# Designing a minibinder against UPF0434 protein GX100_03340

Target sequence: MMINDGLLKILACPACHESVRVEGEKIVCTGCGRRYPIRDGIPIMLLDEAELPGEGPSGAAGASTDPDTETKVS

Starting binder sequence: SRRLKRRVIRRVRRLLRIARVSSGAARRRALRQLRRILRVLAAAMGGGRPFVNLEKFENYEFSENDERMLARIIQRHIERLPDSADPFLRAVQ

Structure prediction before any mutation:
Amino acid sequence: MMINDGLLKILACPACHESVRVEGEKIVCTGCGRRYPIRDGIPIMLLDEAELPGEGPSGAAGASTDPDTETKVS
Amino acid sequence: SRRLKRRVIRRVRRLLRIARVSSGAARRRALRQLRRILRVLAAAMGGGRPFVNLEKFENYEFSENDERMLARIIQRHIERLPDSADPFLRAVQ
Repeated sequence: MMINDGLLKILACPACHESVRVEGEKIVCTGCGRRYPIRDGIPIMLLDEAELPGEGPSGAAGASTDPDTETKVS
Repeated sequence: SRRLKRRVIRRVRRLLRIARVSSGAARRRALRQLRRILRVLAAAMGGGRPFVNLEKFENYEFSENDERMLARIIQRHIERLPDSADPFLRAVQ
């Protein structure tokens, strides 16, 4: 009972309205990167259920903010 | 509010069935009502945009599996609405 490619093409991200794709057990917006859970084979396309892109650093200044100059002049 | 949710879900399922099995004016009427419901639900869910691309929705040829899956998706979203969404549900019941 998995969502097929055709139906997936008519779904849209509720935040940015861009297309979405399936990644594992998540629906992922191709525009903003929000990740929506799939529960019991059903996409939960709710903004407050979305995970923001959590693996990417929000800015270059995340952990190890000076990766190539950790010993640079303080 | 549970009664309102059940009424709207029943209506959505009926409209999806008509959109799949009908053609011409009957199909167009069902799709217009579904579009209205989906816009109202988006507003009820915090003012986001509909999770269905409404332009593609009108031109899409539903399979039986598509009807079942889309009905389940919409039902799950209606079921998660807070009581504060009841005015939106009354508008589409």

All structures and binding effects here come from computer-modelled interfaces, not from measurements.

## 1. Position 72

Problem: What happens when the starting binder's Arg72, in helix 4, changes to Leu?

Solution: The variant is expected to be a weaker binder. Arg72 lies against the target's Met1 and Ile42, whereas Leu only grazes Ile42, probably because the short, branched side chain lacks the reach. The starting design remains the current lead.

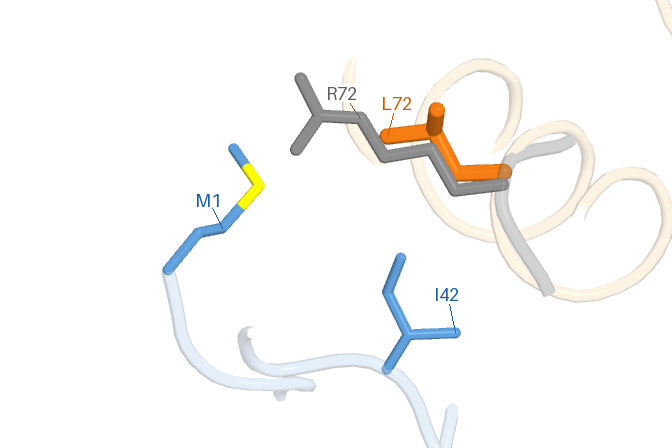
Arg72 to Leu near target Met1 and Ile42, with the old side chain gray, the new one orange and target residues blue. Here and below, any dashes link polar atoms that lie close in one sampled model; the text counts only contacts that most of the models share.

## 2. Position 49

Problem: How does changing the binder's loop residue Arg49 to Asp affect the design?

Solution: Predicted affinity is about the same, so Arg stays. Both residues touch the target's His17 and form a backbone-to-backbone hydrogen bond with its Pro14. Asp adds packing on Pro14, while binder Tyr60 loses a hydrogen bond to target Leu7. A main-chain interaction plausibly explains why reversing the charge matters little.

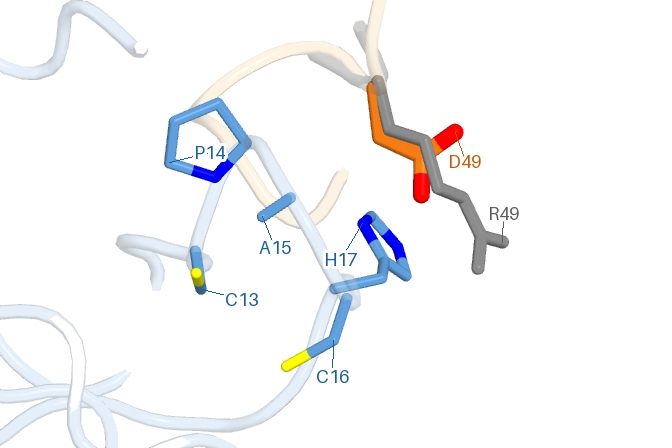
Arg49 to Asp beside target Cys13 through His17.

## 3. Position 50

Problem: What follows from changing Pro50 to Asp in the same binder loop?

Solution: The change is computed to be unfavorable and is dropped. Pro only brushes the target's Ala12 and His17. Asp hydrogen-bonds to His17 through both backbone and side chain, and binder Phe51 gains contact with target Leu11. These gains do not explain the result; proline's rigidity may help hold the loop in shape.

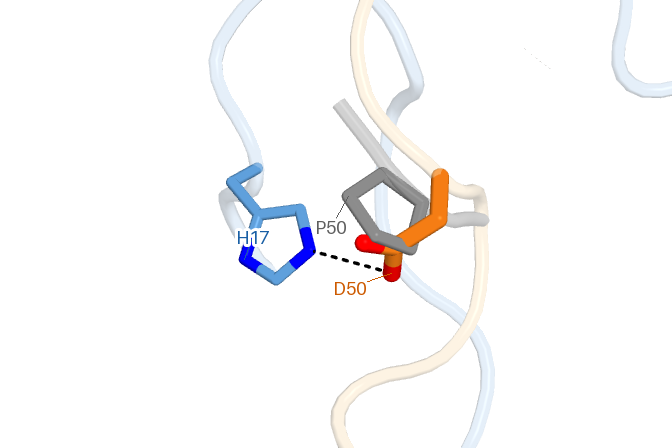
Pro50 to Asp beside target His17.

## 4. Position 76

Problem: How does the binder fare with Arg76 changed to Ile in helix 4?

Solution: It ranks about level with the current lead, which keeps Arg. Arg rests on the target's Ile42, and Ile reaches Ile44 as well. Binder Phe51, Asp66 and Met69 also pick up packing, yet the extra contact brings no clear predicted benefit.

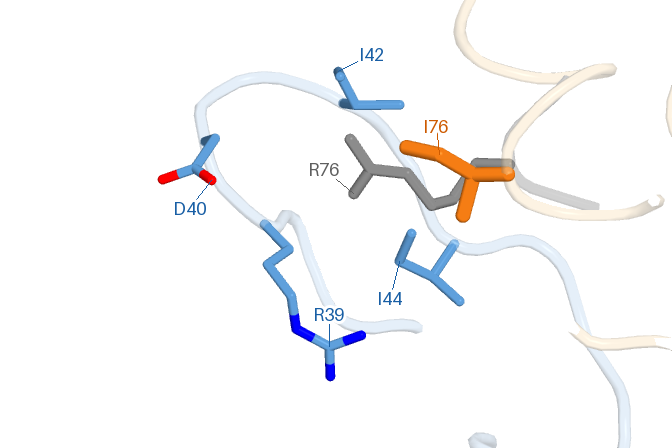
Arg76 to Ile near target Arg39, Asp40, Ile42 and Ile44.

## 5. Position 54

Problem: What is the effect of changing the binder's Leu54, in helix 3, to Phe?

Solution: Predicted affinity increases, and this variant becomes the current lead. Neither side chain touches the target consistently. Nearby, however, the backbones of binder Pro50 and Val52 gain hydrogen bonds to target His17, and Phe51 settles on target Leu11. The larger ring may act indirectly by positioning that loop.

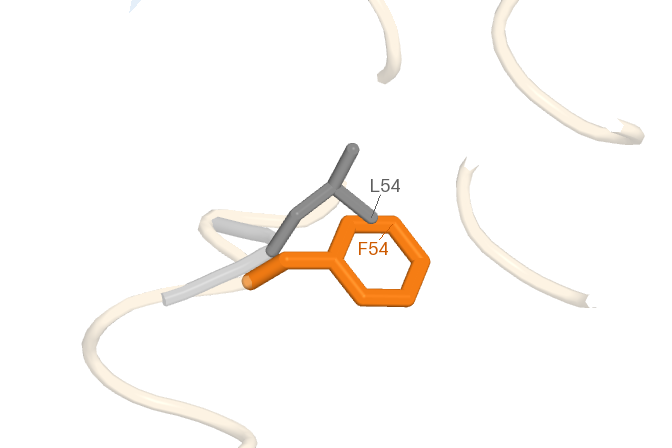
Leu54 to Phe, with no target residue close enough to draw.

## 6. Position 56

Problem: What does changing Lys56 to Asn in the binder's helix 3 do?

Solution: The variant is predicted to bind more tightly and takes over as the current lead. Lys only skims the target's Lys9, Ile10 and Ser19, while Asn hydrogen-bonds to the Lys9 backbone. A short, neutral amide seems well suited to that role.

Binder Phe62 and Leu70 gain packing on target Ile10, and Met69 on Ile42. In exchange, binder Tyr60 leaves target Gly6 and Ile10, and Asp66 loses its hydrogen bond to Asn4.

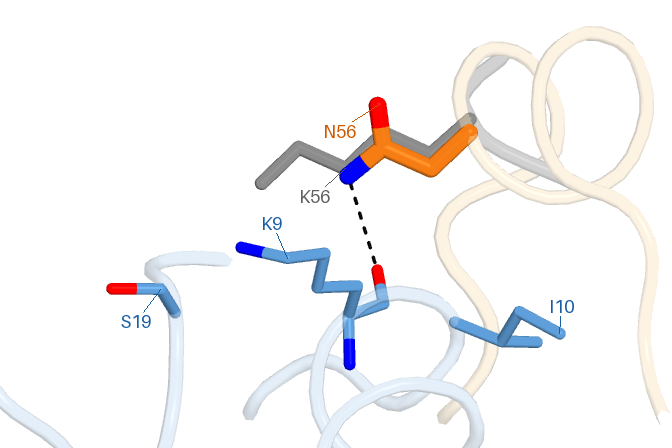
Lys56 to Asn near target Lys9, Ile10 and Ser19.

## 7. Positions 50, 66 and 80

Problem: What happens when the binder combines Pro50 to Trp in the loop with Asp66 to Tyr and Arg80 to Asp in helix 4?

Solution: The combination ranks far worse and is discarded. Trp50 keeps the backbone hydrogen bond to target His17, while position 66 shifts from target Leu7 to Asn4 and Gly6. Asp80 loses Arg's packing on target Leu46 and Glu49 and its salt bridge to Glu49. An acid facing Glu49 is a plausible liability, but no single change can be blamed.

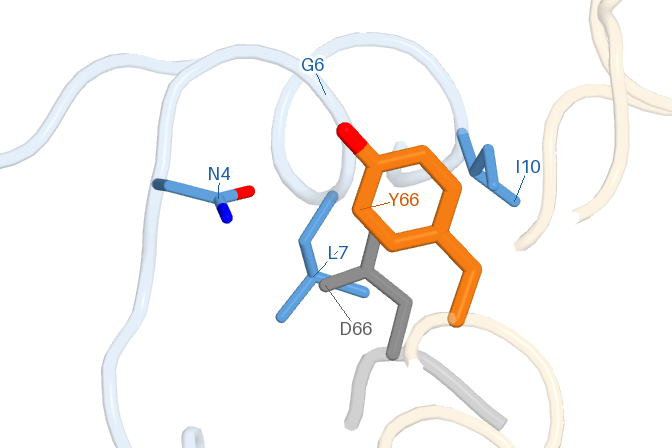
Asp66 to Tyr near target Asn4, Gly6, Leu7 and Ile10.

## 8. Position 21

Problem: How does the design respond to Val21 to Glu in the binder's helix 1?

Solution: The change is computed to be roughly neutral and is not kept. Binder Met69 loses contact with target Ile42, but neither Val nor Glu steadily meets the target, which probably explains the tolerance.

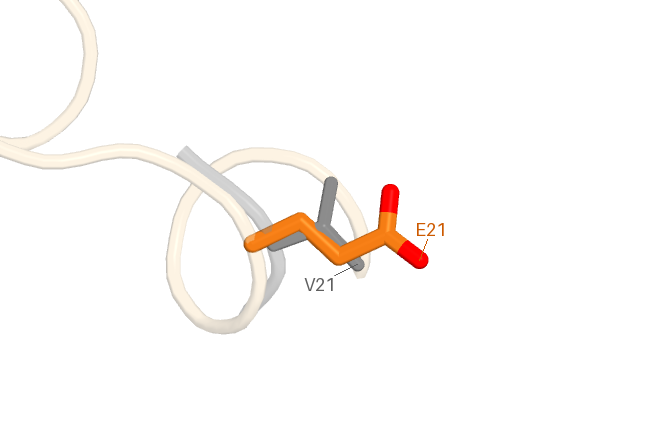
Val21 to Glu, with no target residue close enough to draw.

## 9. Position 56

Problem: What if the binder's Asn56, in helix 3, changes to Asp?

Solution: Predicted affinity decreases sharply, so Asn stays. Asp rests on the target's Ile10 but loses the hydrogen bond to the Lys9 backbone. Although similar in size to Asn, it cannot donate a hydrogen bond to a backbone carbonyl, a likely cause. Binder Tyr60 regains its earlier contacts, while Phe62, Asp66 and Met69 each lose packing.

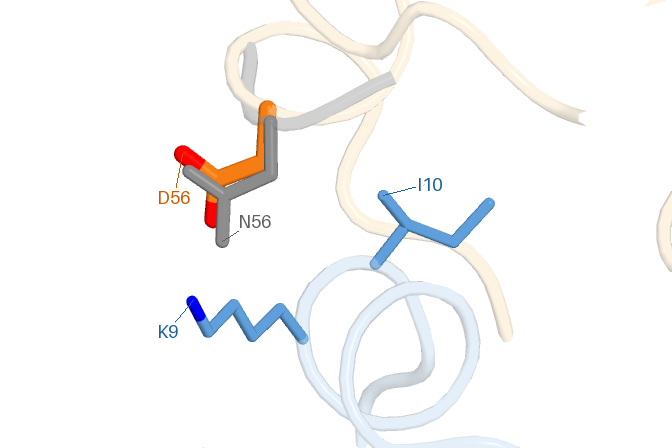
Asn56 to Asp beside target Lys9 and Ile10.

## 10. Positions 45, 72 and 77

Problem: How does the binder fare with Met45 to Lys in helix 2, plus Arg72 to Glu and His77 to Gln in helix 4?

Solution: This variant is expected to be a stronger binder, and all three changes enter the current lead. Lys45 still touches target Leu46, and Glu72 retains the contacts with Met1 and Ile42 that Leu weakened or lost. Gln77 gives up packing on the target's Met45 but keeps the hydrogen bond to its backbone and the contact with Leu46.

Elsewhere, binder Arg68 reaches target Met1, Met69 reaches Met2, and Arg76 hydrogen-bonds to the Arg39 backbone. The credit belongs to the set, since none of these changes is tested alone.

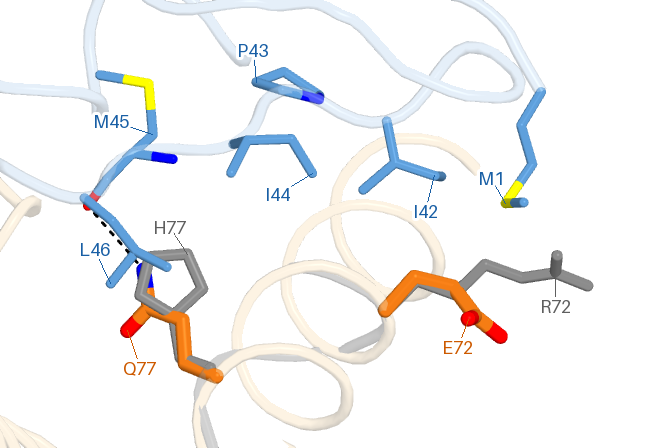
His77 to Gln and Arg72 to Glu near target Met1 and Ile42 through Leu46.

## 11. Position 45

Problem: What comes of changing Lys45 to Arg in the binder's helix 2?

Solution: The two designs rank about equally, and Lys is retained. Arg lies against the target's Leu46 just as Lys and Met do. A long, flexible side chain seems sufficient here.

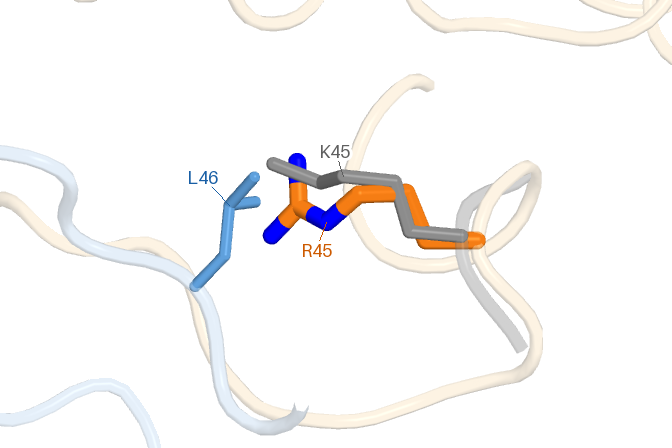
Lys45 to Arg beside target Leu46.

## 12. Position 70

Problem: What is the effect of Leu70 to Ile in the binder's helix 4?

Solution: Predicted affinity hardly moves, so Leu remains. Both isomers contact the target's Leu7 and Ile10, although binder Val52 loses touch with Ile10. This hydrophobic patch appears to accept either branching pattern.

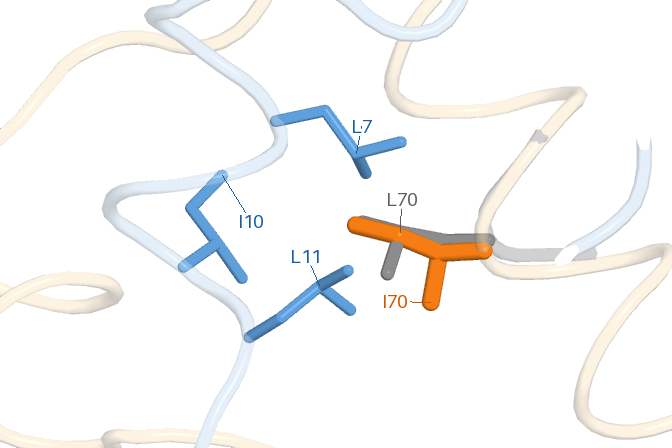
Leu70 to Ile near target Leu7, Ile10 and Leu11.

## 13. Position 51

Problem: What happens when the binder's loop residue Phe51 changes to Ala?

Solution: The variant is predicted to bind much more weakly, and Phe stays. Ala preserves the main-chain hydrogen bond with target Ala12 and contact with target Met45, but no longer reaches Leu11. Binder Ile73 gains contact with both Leu11 and Met45, apparently without making up for the ring. Hydrophobic bulk probably matters here alongside backbone pairing.

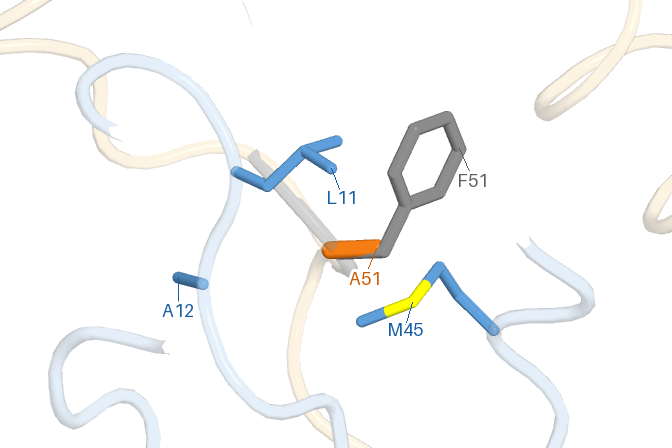
Phe51 to Ala near target Leu11, Ala12 and Met45.

## 14. Position 52

Problem: How does Val52 to Asn, in the same binder loop, affect the design?

Solution: The change is computed to be strongly unfavorable and is set aside. The backbone hydrogen bond to target His17 survives, but Val's packing on Ile10 disappears. Binder Phe62 also leaves target Ile10, Asp66 leaves Leu7, and Pro50 loses its bond to His17. A polar amide seems a poor fit for this nonpolar cluster.

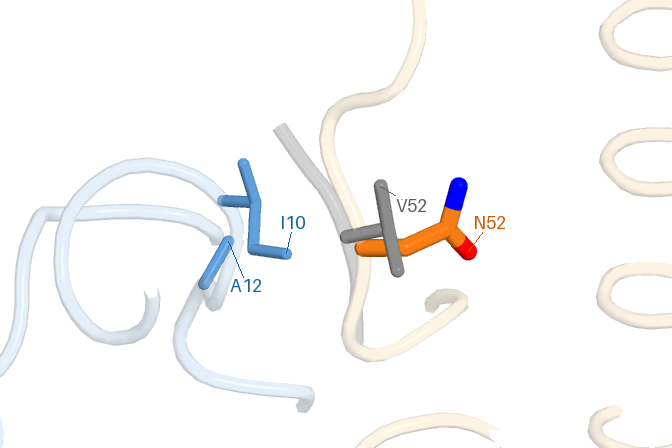
Val52 to Asn near target Ile10 and Ala12.

## 15. Position 68

Problem: What follows from changing Arg68 to Gln in the binder's helix 4?

Solution: Predicted binding is essentially unchanged, and the current lead keeps Arg. Either residue touches the target's Met1, though with Gln, binder Met69 loses contact with Met2. The positive charge appears dispensable.

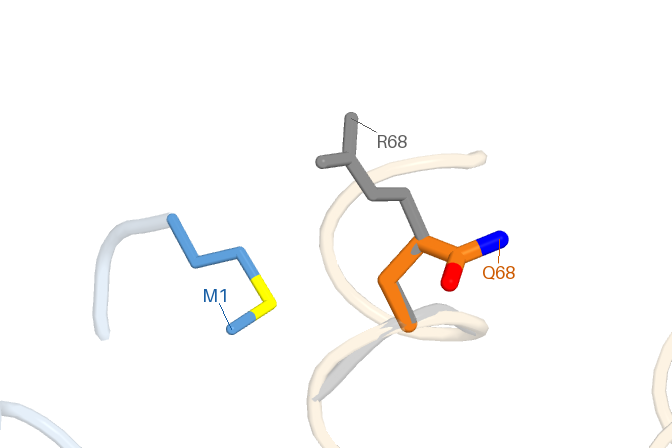
Arg68 to Gln beside target Met1.

## 16. Position 73

Problem: How does the binder respond to Ile73 to Tyr in helix 4?

Solution: It ranks far worse, so Ile is retained. Ile sits against the target's Pro43, but the Tyr variant yields no reliable bound arrangement, leaving its contacts unknown. The large ring may not fit where the helix meets the target.

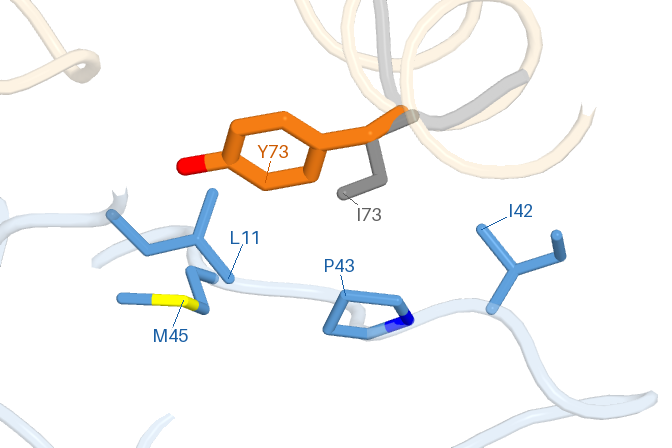
Ile73 to Tyr near target Leu11, Ile42, Pro43 and Met45.

## 17. Positions 53, 57 and 69

Problem: What results from combining the binder's Asn53 to Met in the loop, Phe57 to Ser in helix 3 and Met69 to Ile in helix 4?

Solution: A much weaker binder is expected, and none of the changes is kept. Met53 preserves the backbone pairing with target Ile10 and adds contact with Ala12 and His17. Ser57 barely reaches Ile10, where Phe packs. Ile69 holds target Leu7, Ile42 and Pro43 but loses Met1, Met2 and Ile3. Binder Arg49 also loses its backbone bond to target Pro14. Reduced hydrophobic coverage is a plausible cause, though the individual effects cannot be separated.

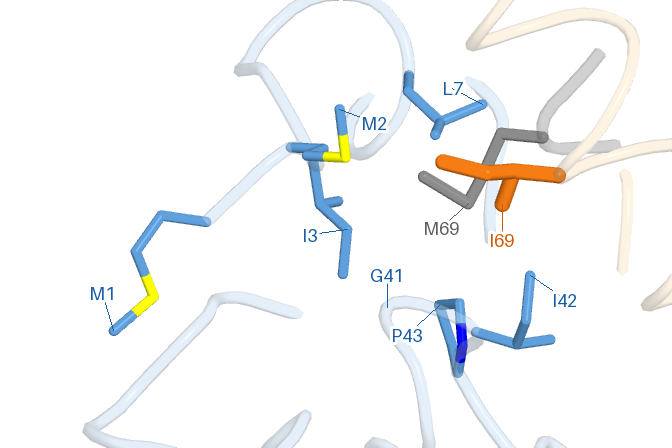
Met69 to Ile near target Met1 through Ile3, Leu7 and Gly41 through Pro43.

## 18. Position 69

Problem: What happens when the binder's Met69, in helix 4, changes to Gln?

Solution: Predicted affinity decreases greatly, so Met stays. Met spans the target's Met1, Met2, Ile3, Leu7, Ile42 and Pro43. Gln packs only on Leu7 and hydrogen-bonds to the Met2 backbone. Binder Arg68 and Glu72 lose target Met1, and Asn65 loses its bond to Met2. A flexible, nonpolar side chain probably helps gather the target's N-terminus against the helix.

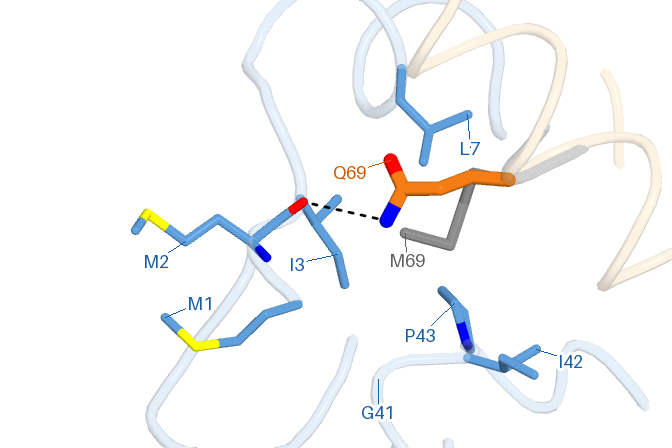
Met69 to Gln near target Met1 through Ile3, Leu7 and Gly41 through Pro43.

## The final design

The best design overall is variant 10, which carries Met45 to Lys, Leu54 to Phe, Lys56 to Asn, Arg72 to Glu and His77 to Gln. It ranks far better than the start, and its interface is predicted with confidence.

Final binder sequence: SRRLKRRVIRRVRRLLRIARVSSGAARRRALRQLRRILRVLAAAKGGGRPFVNFENFENYEFSENDERMLAEIIQRQIERLPDSADPFLRAVQ

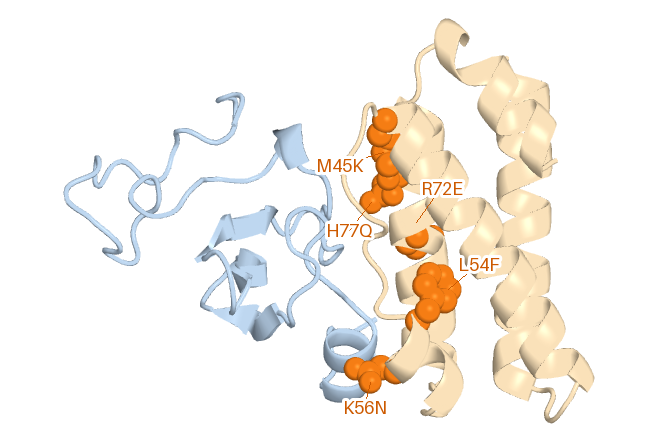
The final complex, with the target pale blue, the binder pale orange and side chains that differ from the start as orange spheres.

## What this target wants from a binder

The predictions favor a binder loop, residues 49 to 53, whose backbone hydrogen-bonds to the target's Ile10, Ala12, Pro14 and His17. It does best with rigid Pro50, bulky Phe51 against target Leu11 and Met45, and nonpolar Val52 against Ile10. Just beyond it, Phe54 seems to help indirectly, and Asn56 offers a neutral amide to the target's Lys9 backbone.

In helix 4, they favor flexible, hydrophobic Met69 between the target's N-terminus and Ile42, Leu or Ile at 70, and compact Ile73 against target Pro43. Position 72 appears to need enough reach for target Met1 and Ile42. Gln77 bonds to the target's Met45 backbone and Arg80 pairs with its Asp48 and Glu49, though neither is tested alone. Binder positions 21, 45, 49, 68 and 76 tolerate the single changes tried.

The predictions argue against shrinking Phe51, placing polar amides at 52 or 69, putting Asp at 50 or 56, and using Leu at 72 or Tyr at 73. Added contacts alone do not ensure tighter predicted binding.